# Designing an antibody Fv against a stress-response A/B barrel protein

The target is a bacterial stress-response A/B barrel domain-containing protein. Its site spans helices, strands and their connecting loops.

Target sequence: MQHVVIVWLKDHGSQAARQQYIENSRRLGQLPMVLSYQVGTVLTADRAVVDGSYDVGIVATFENEQALQDYLAHPEHRKVIEESLKPLVEKAVVYDFKESN

Starting Fv: VH: EVQLQQSGPELVKPGASVKMSCKASGYTLTGKRIHWVKQKPGQGLEWIGFINIDLGLSKYNEKFKGKATLTSDKSSSTAYMELSSLTSKDSAVYYCARSIDSSYGMDYWGQGTTLTVSS VL: DVLMTQTPLSLPVSLGDQASISCRSSQSLLIYKDYYYLEWYLQKPGQSPKLLIYKASNRASGVPDRFSGSGSGTDFTLKISRVEAEDLGVYYCFQYYLVPLTFGGGTKLEIK

Numbering is sequential along each chain. Binder residues are marked VH or VL; all others are the target's. Every structure and binding effect here is computed, not measured. Each round is built on, and compared with, the running best.

## VH and VL loops across the site

Round 1. What do VH Leu55Asp and VL Leu30Phe do?

Result: The calculation strongly disfavors them. VH Leu55 grazed Leu35 and Thr61, and VL Leu30 grazed Pro75. The variant has no reliable pose, and such light contacts hardly explain the loss.

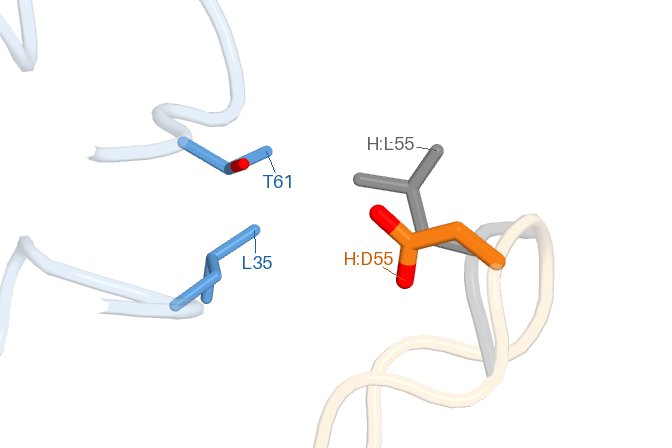
VH Leu55Asp overlaid on the earlier pose near Leu35 and Thr61, with the old side chain gray, the new orange and target residues blue. The close-ups each come from a single predicted structure, whose polar contacts are dashed; the text follows the consensus of the predictions, so the two can differ.

Round 2. How do VH Lys59Arg, VH Ser102Leu, VL Tyr97Arg and VL Leu101Glu fare?

Result: They are far inferior by the score, with no dependable pose. VH Lys59 hydrogen-bonded to the Gly29 and Val34 backbone, VH Ser102 touched Met33, and VL Tyr97 lay against His74 and Pro75. Replacing VL Leu101 puts charge beside nonpolar Pro32, one possible cost.

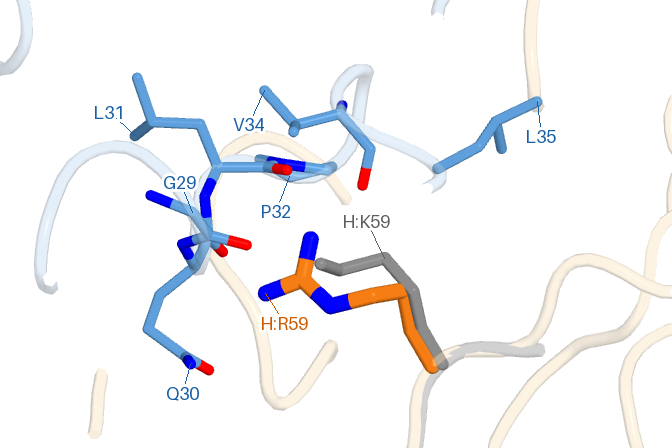
VH Lys59Arg overlaid on the earlier pose, near Gly29, Pro32 and Val34.

Round 3. What follows from VH Asn52Asp and VL Leu98Tyr?

Result: The predicted effect is strongly negative, and the pose is uncertain. VH Asn52 hydrogen-bonded to Glu63, which aspartate would probably repel. VL Leu98 touched Glu76; its share is unknown.

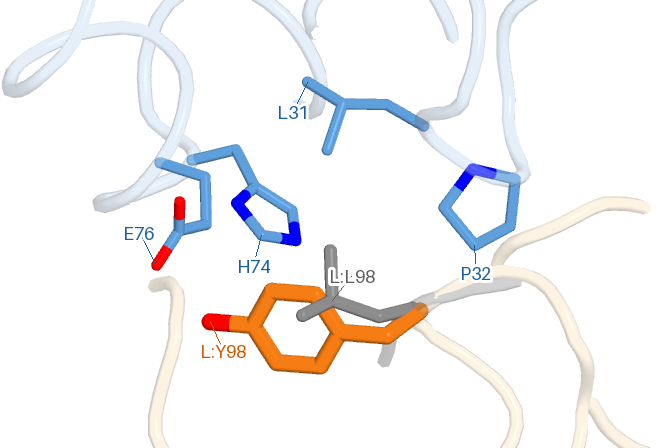
VL Leu98Tyr overlaid on the earlier pose, near His74 and Glu76.

## Around Ala73 and Met33

Round 4. How do VL Ile31Phe and VL Tyr32Phe compare?

Result: They come out behind in the prediction. VL Phe31 adds Ala73 to the existing His74 contact, but VL Phe32 loses tyrosine's hold on Ala73. Either the added bulk or the missing hydroxyl could be responsible.

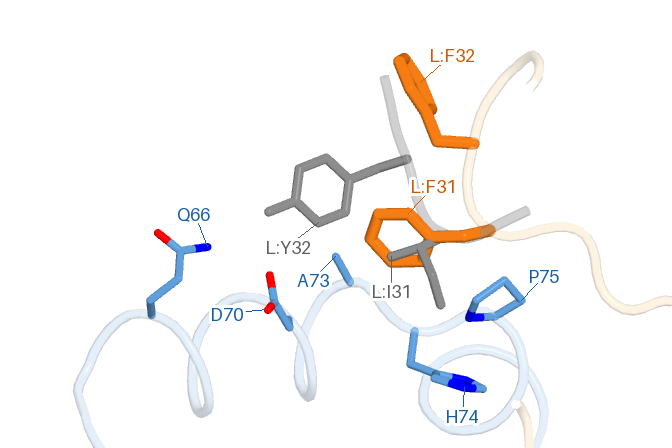
VL Ile31Phe and Tyr32Phe near Asp70, Ala73 and His74.

Round 5. What about VH Leu55Pro and VH Ser102Gly?

Result: The calculation heavily disfavors the pair. Neither new residue keeps a stable contact, giving up the touch of VH Ser102 on Met33, and VH Asn52 loses its Glu63 hydrogen bond. Rigid proline and flexible glycine may reshape their loops.

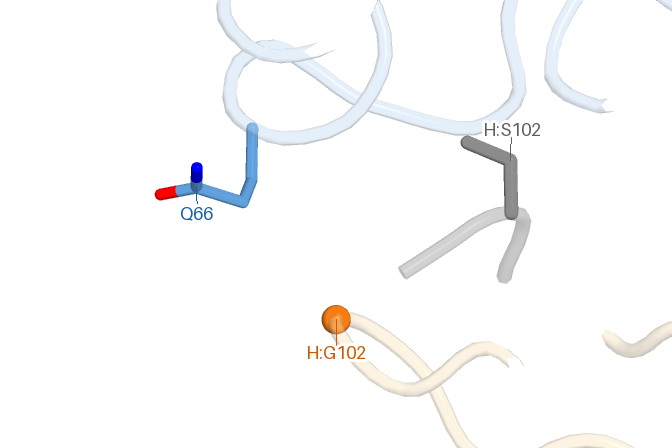
VH Ser102Gly near Gln66, with the old binder overlaid on the new pose.

## The VL loops, from Gln30 to His74

Round 6. What do VL Leu98Met and VL Val99Ala do?

Result: They are superior by the score and enter the running best. Where leucine met only Glu76, flexible VL Met98 also reaches Arg27, Gln30 and Leu31. VL Ala99 trades valine's packing against Gln30 and Pro32 for a backbone-to-backbone hydrogen bond with Gln30. The smaller side chain may let the loop settle closer, though neither substitution is tested alone.

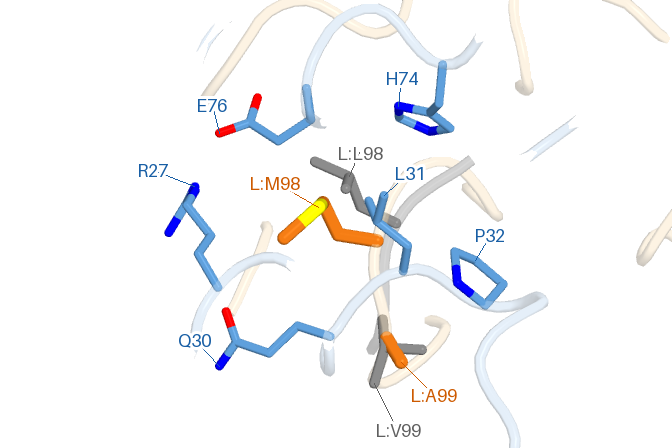
VL Leu98Met and Val99Ala near Arg27, Gln30, Leu31 and Glu76.

Round 7. How do VL Tyr96Gln and VL Tyr97Trp fare?

Result: The predicted effect is negative. VL Trp97 keeps the backbone hydrogen bond to His74 and swaps Glu76 for Pro75, while VL position 96 still only skims Pro32. VH Tyr104 leaves Pro32 and Met33, perhaps because VL Tyr96 supported it.

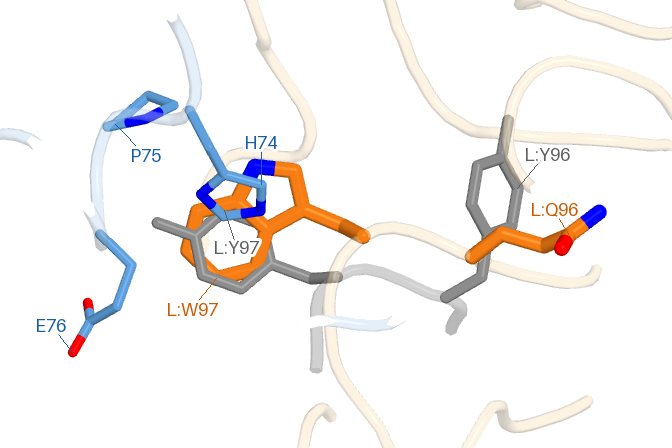
VL Tyr97Trp and Tyr96Gln near His74, Pro75 and Glu76.

Round 8. What follows from VL Ile31Leu and VL Ala99Gly?

Result: The calculation disfavors them. VL Leu31 loses isoleucine's packing against His74 and merely brushes Pro75. VL Gly99 retains the Gln30 backbone bond but may loosen the loop.

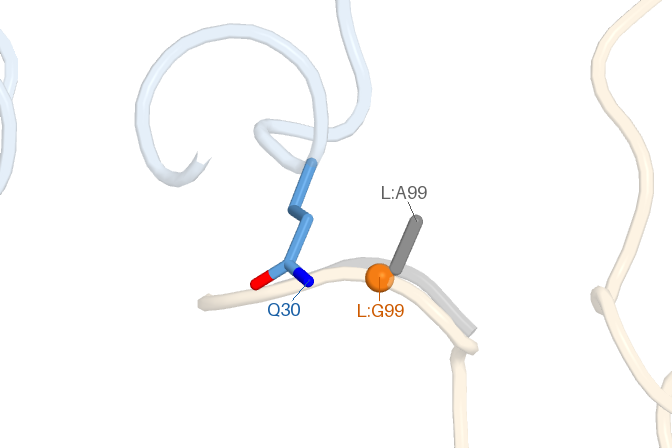
VL Ala99Gly beside Gln30.

## Around Leu35, Glu63 and Pro32

Round 9. How do VH Phe50Gln and VH Leu57Gln compare?

Result: They come out far behind in the prediction. Both original residues covered Leu35. In a shifted pose, VH Gln50 grazes Pro32, VH Gln57 hydrogen-bonds to Ser36, and VH Asn52 releases Glu63. Polar amides seem poor partners for the greasy Leu35.

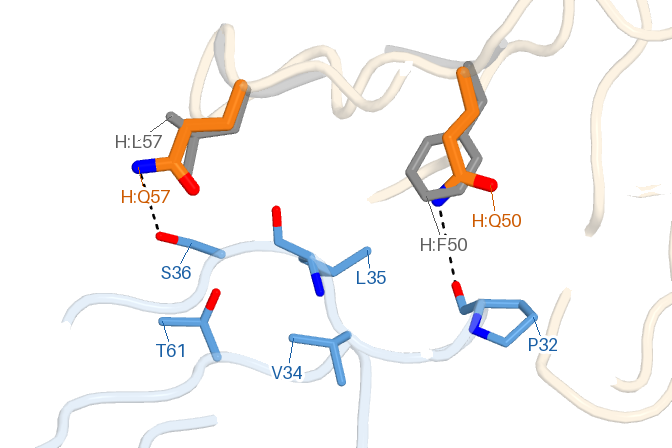
VH Leu57Gln and Phe50Gln near Leu35 and Ser36, with the old binder overlaid on the new pose.

Round 10. What about VH Leu55Lys and VL Leu30Trp?

Result: The predicted effect is roughly neutral, and neither is kept. VH Lys55 preserves leucine's contact with Glu63 and adds a hydrogen bond to its backbone. VL Trp30, like leucine, only skims Pro75. Both positions appear peripheral.

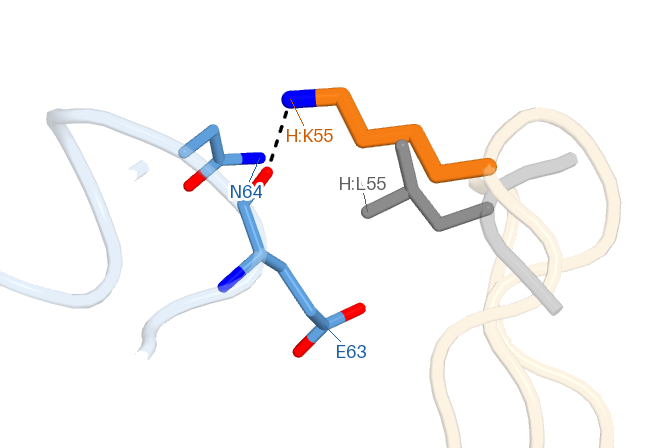
VH Leu55Lys near Glu63 and Asn64.

Round 11. What do VH Lys59Trp and VH Tyr104His do?

Result: They are far inferior by the score, and no trustworthy pose emerges. VH Lys59 bonded to the Gly29 and Val34 backbone, a reach tryptophan is unlikely to reproduce. VH Tyr104 covered Pro32 and Met33, which smaller, more polar histidine may do less well.

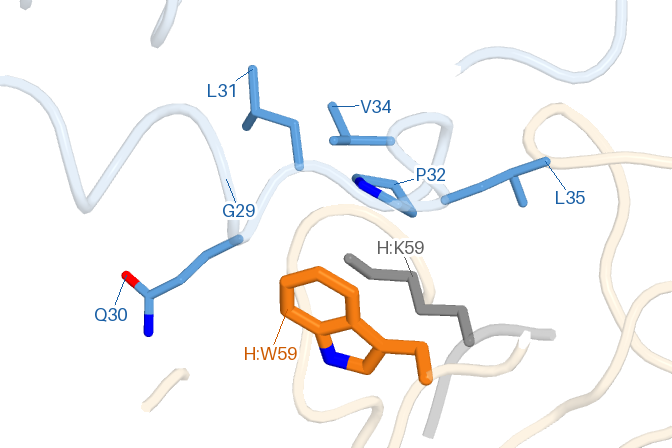
VH Lys59Trp near Gly29, Pro32 and Val34.

Round 12. How do VH Asn52Gln, VH Leu57Ala, VL Tyr96Gly and VL Ala99Thr fare?

Result: The calculation strongly disfavors them. The longer VH Gln52 touches Glu63 without asparagine's hydrogen bond, and VH Ala57 offers Leu35 less surface. VL Gly96 still grazes Pro32. VL Thr99 gains contacts with Gln30 and Pro32, apparently too little to compensate.

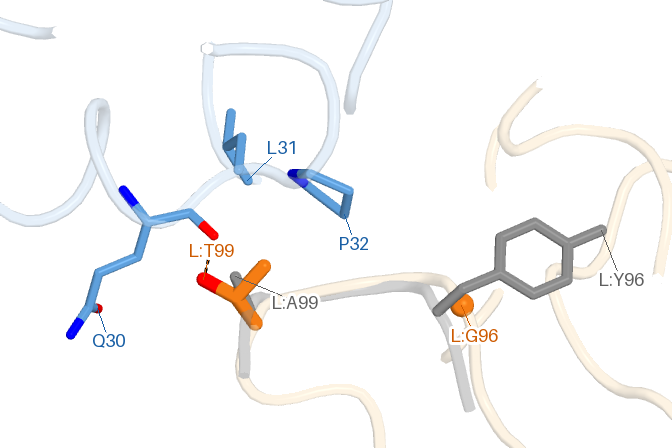
VL Ala99Thr and Tyr96Gly near Gln30, Leu31 and Pro32.

Round 13. What follows from VH Arg33Ala, VH Leu57Ala, VH Asp101Tyr and VL Tyr96Lys?

Result: The predicted effect is strongly negative. The pose moves, the VH Arg33 salt bridge to Glu63 disappears, and VH Ala57 scarcely reaches Leu35. VL Lys96 remains marginal. VH Tyr101 newly engages Glu63, Asn64 and Gln66, but the lost charge pairing and packing probably outweigh this.

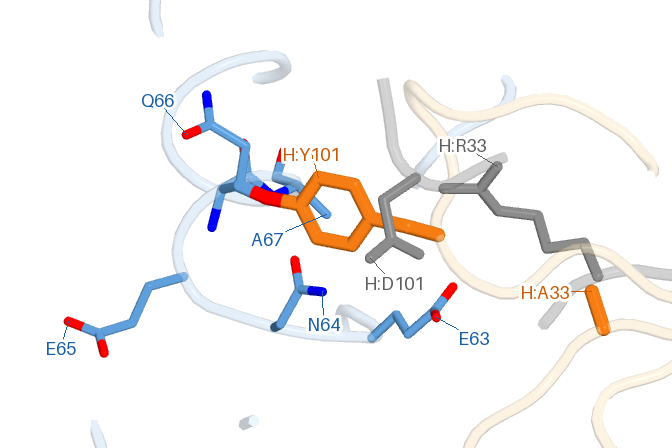
VH Asp101Tyr and Arg33Ala near Glu63, Asn64 and Gln66.

Round 14. How do VH Arg33Leu and VL Leu101Ile compare?

Result: They fall far behind in the prediction. Uncharged VH Leu33 cannot form the Glu63 salt bridge, and differently branched VL Ile101 loses Pro32. Both charge and shape may matter here.

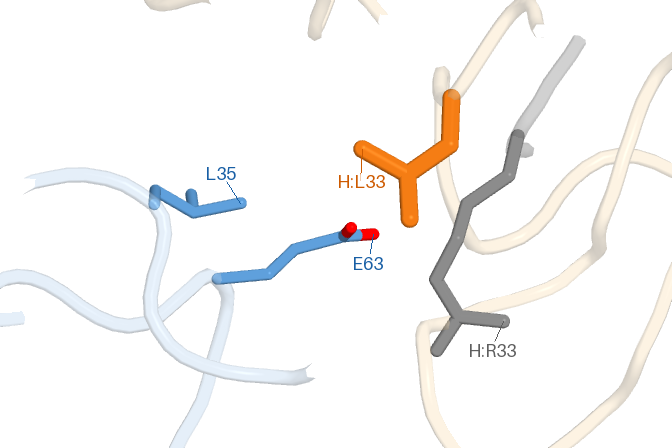
VH Arg33Leu near Leu35 and Glu63.

## Around His74 and its neighbors

Round 15. What about VH Asn52Leu and VL Tyr97Asn?

Result: The pair is far inferior by the score. VH Leu52 touches Leu35 and Glu63 but forfeits the hydrogen bond. VL Asn97 adds a hydrogen bond to His74 yet loses the ring's packing against His74 and Glu76. Each swap plausibly mismatches its surroundings.

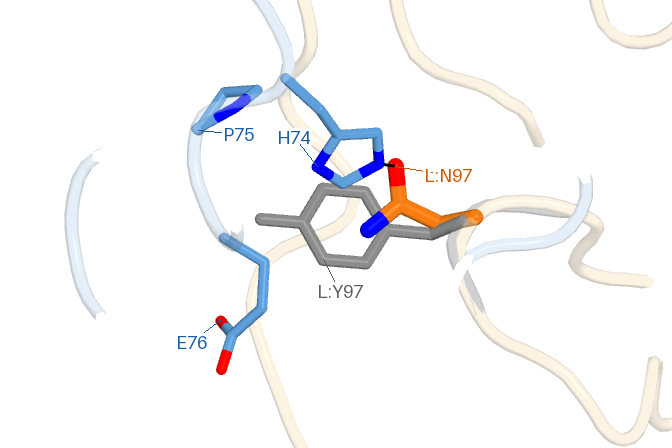
VL Tyr97Asn near His74, Pro75 and Glu76.

Round 16. What do VL Ile31Val and VL Ala99Asn do?

Result: Their predicted effect is negative. The shorter VL Val31 only brushes His74. VL Asn99 keeps the backbone bond and also rests against Gln30, while VH Asn52 and VH Leu55 lose packing with Glu63. Looser fit at His74 may contribute.

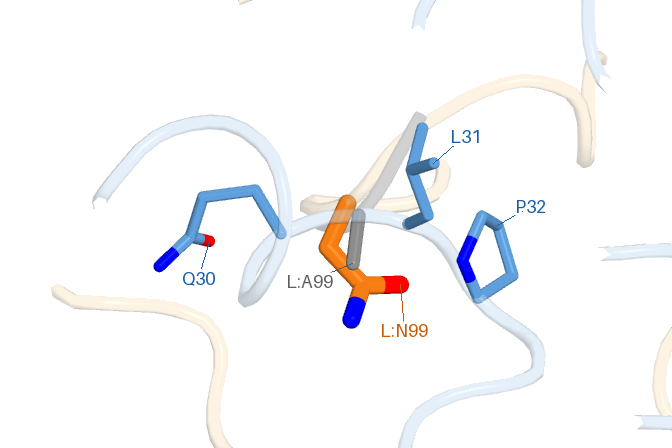
VL Ala99Asn near Gln30, Leu31 and Pro32.

Round 17. How do VH Asp54Lys, VL Tyr35Glu, VL Tyr97Trp and VL Met98Tyr fare?

Result: The calculation favors them, and all enter the running best. The pose shifts. VL Trp97 keeps the His74 backbone bond and spreads its larger ring over Met33, Asp70, His74 and Pro75. VL Tyr98 exchanges methionine's contacts for His74, and VH Asp101 gains a hydrogen bond to Asn64. VH position 54 and VL position 35 lack lasting contacts before and after. VL Trp97 and VL Tyr98 each appeared in a disfavored variant, so context may matter, and no substitution earns sole credit.

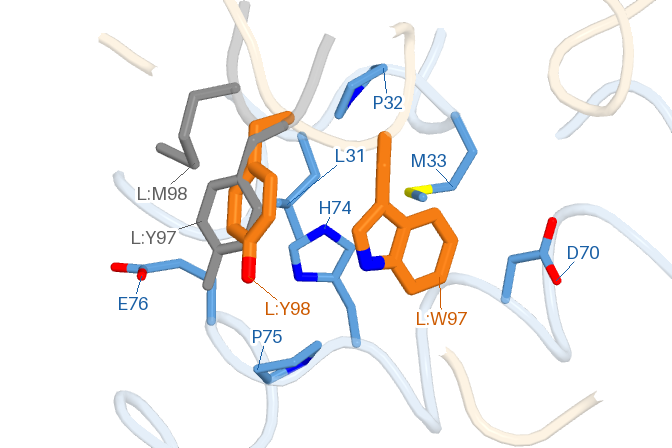
VL Tyr97Trp and Met98Tyr near Met33, Asp70, His74 and Pro75.

## The whole interface

The overall best comes from round 17 and retains VL Val99Ala from round 6. It is far superior to the start by the score, with a confidently predicted interface.

Final Fv: VH: EVQLQQSGPELVKPGASVKMSCKASGYTLTGKRIHWVKQKPGQGLEWIGFINIKLGLSKYNEKFKGKATLTSDKSSSTAYMELSSLTSKDSAVYYCARSIDSSYGMDYWGQGTTLTVSS VL: DVLMTQTPLSLPVSLGDQASISCRSSQSLLIYKDEYYLEWYLQKPGQSPKLLIYKASNRASGVPDRFSGSGSGTDFTLKISRVEAEDLGVYYCFQYWYAPLTFGGGTKLEIK

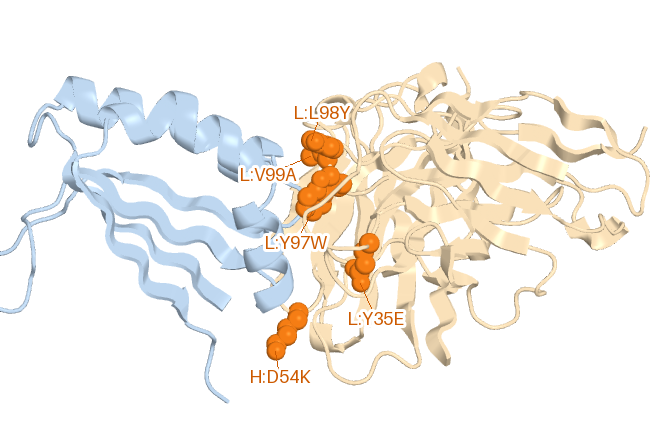
The final complex, with the target pale blue, the binder pale orange and side chains differing from the start as orange spheres.

The predictions favor positive VH Arg33 and the short amide of VH Asn52 at Glu63, hydrophobic VH Phe50 and VH Leu57 over Leu35, and VH Lys59 bonding to the backbone from Gly29 to Val34. Pro32 suits nonpolar VL Ala99 and VL Leu101. Around His74, the best model has aromatic VL Trp97 and VL Tyr98, while Asp70 takes hydrogen bonds from VL Tyr32 and VL Tyr37 and a salt bridge from VL Lys33.

The predictions argue against losing the Glu63 partners, placing polar or tiny side chains over Leu35, and replacing VH Lys59, VL Ile31 or VL Tyr96. Because substitutions always came in groups, these preferences remain inferences.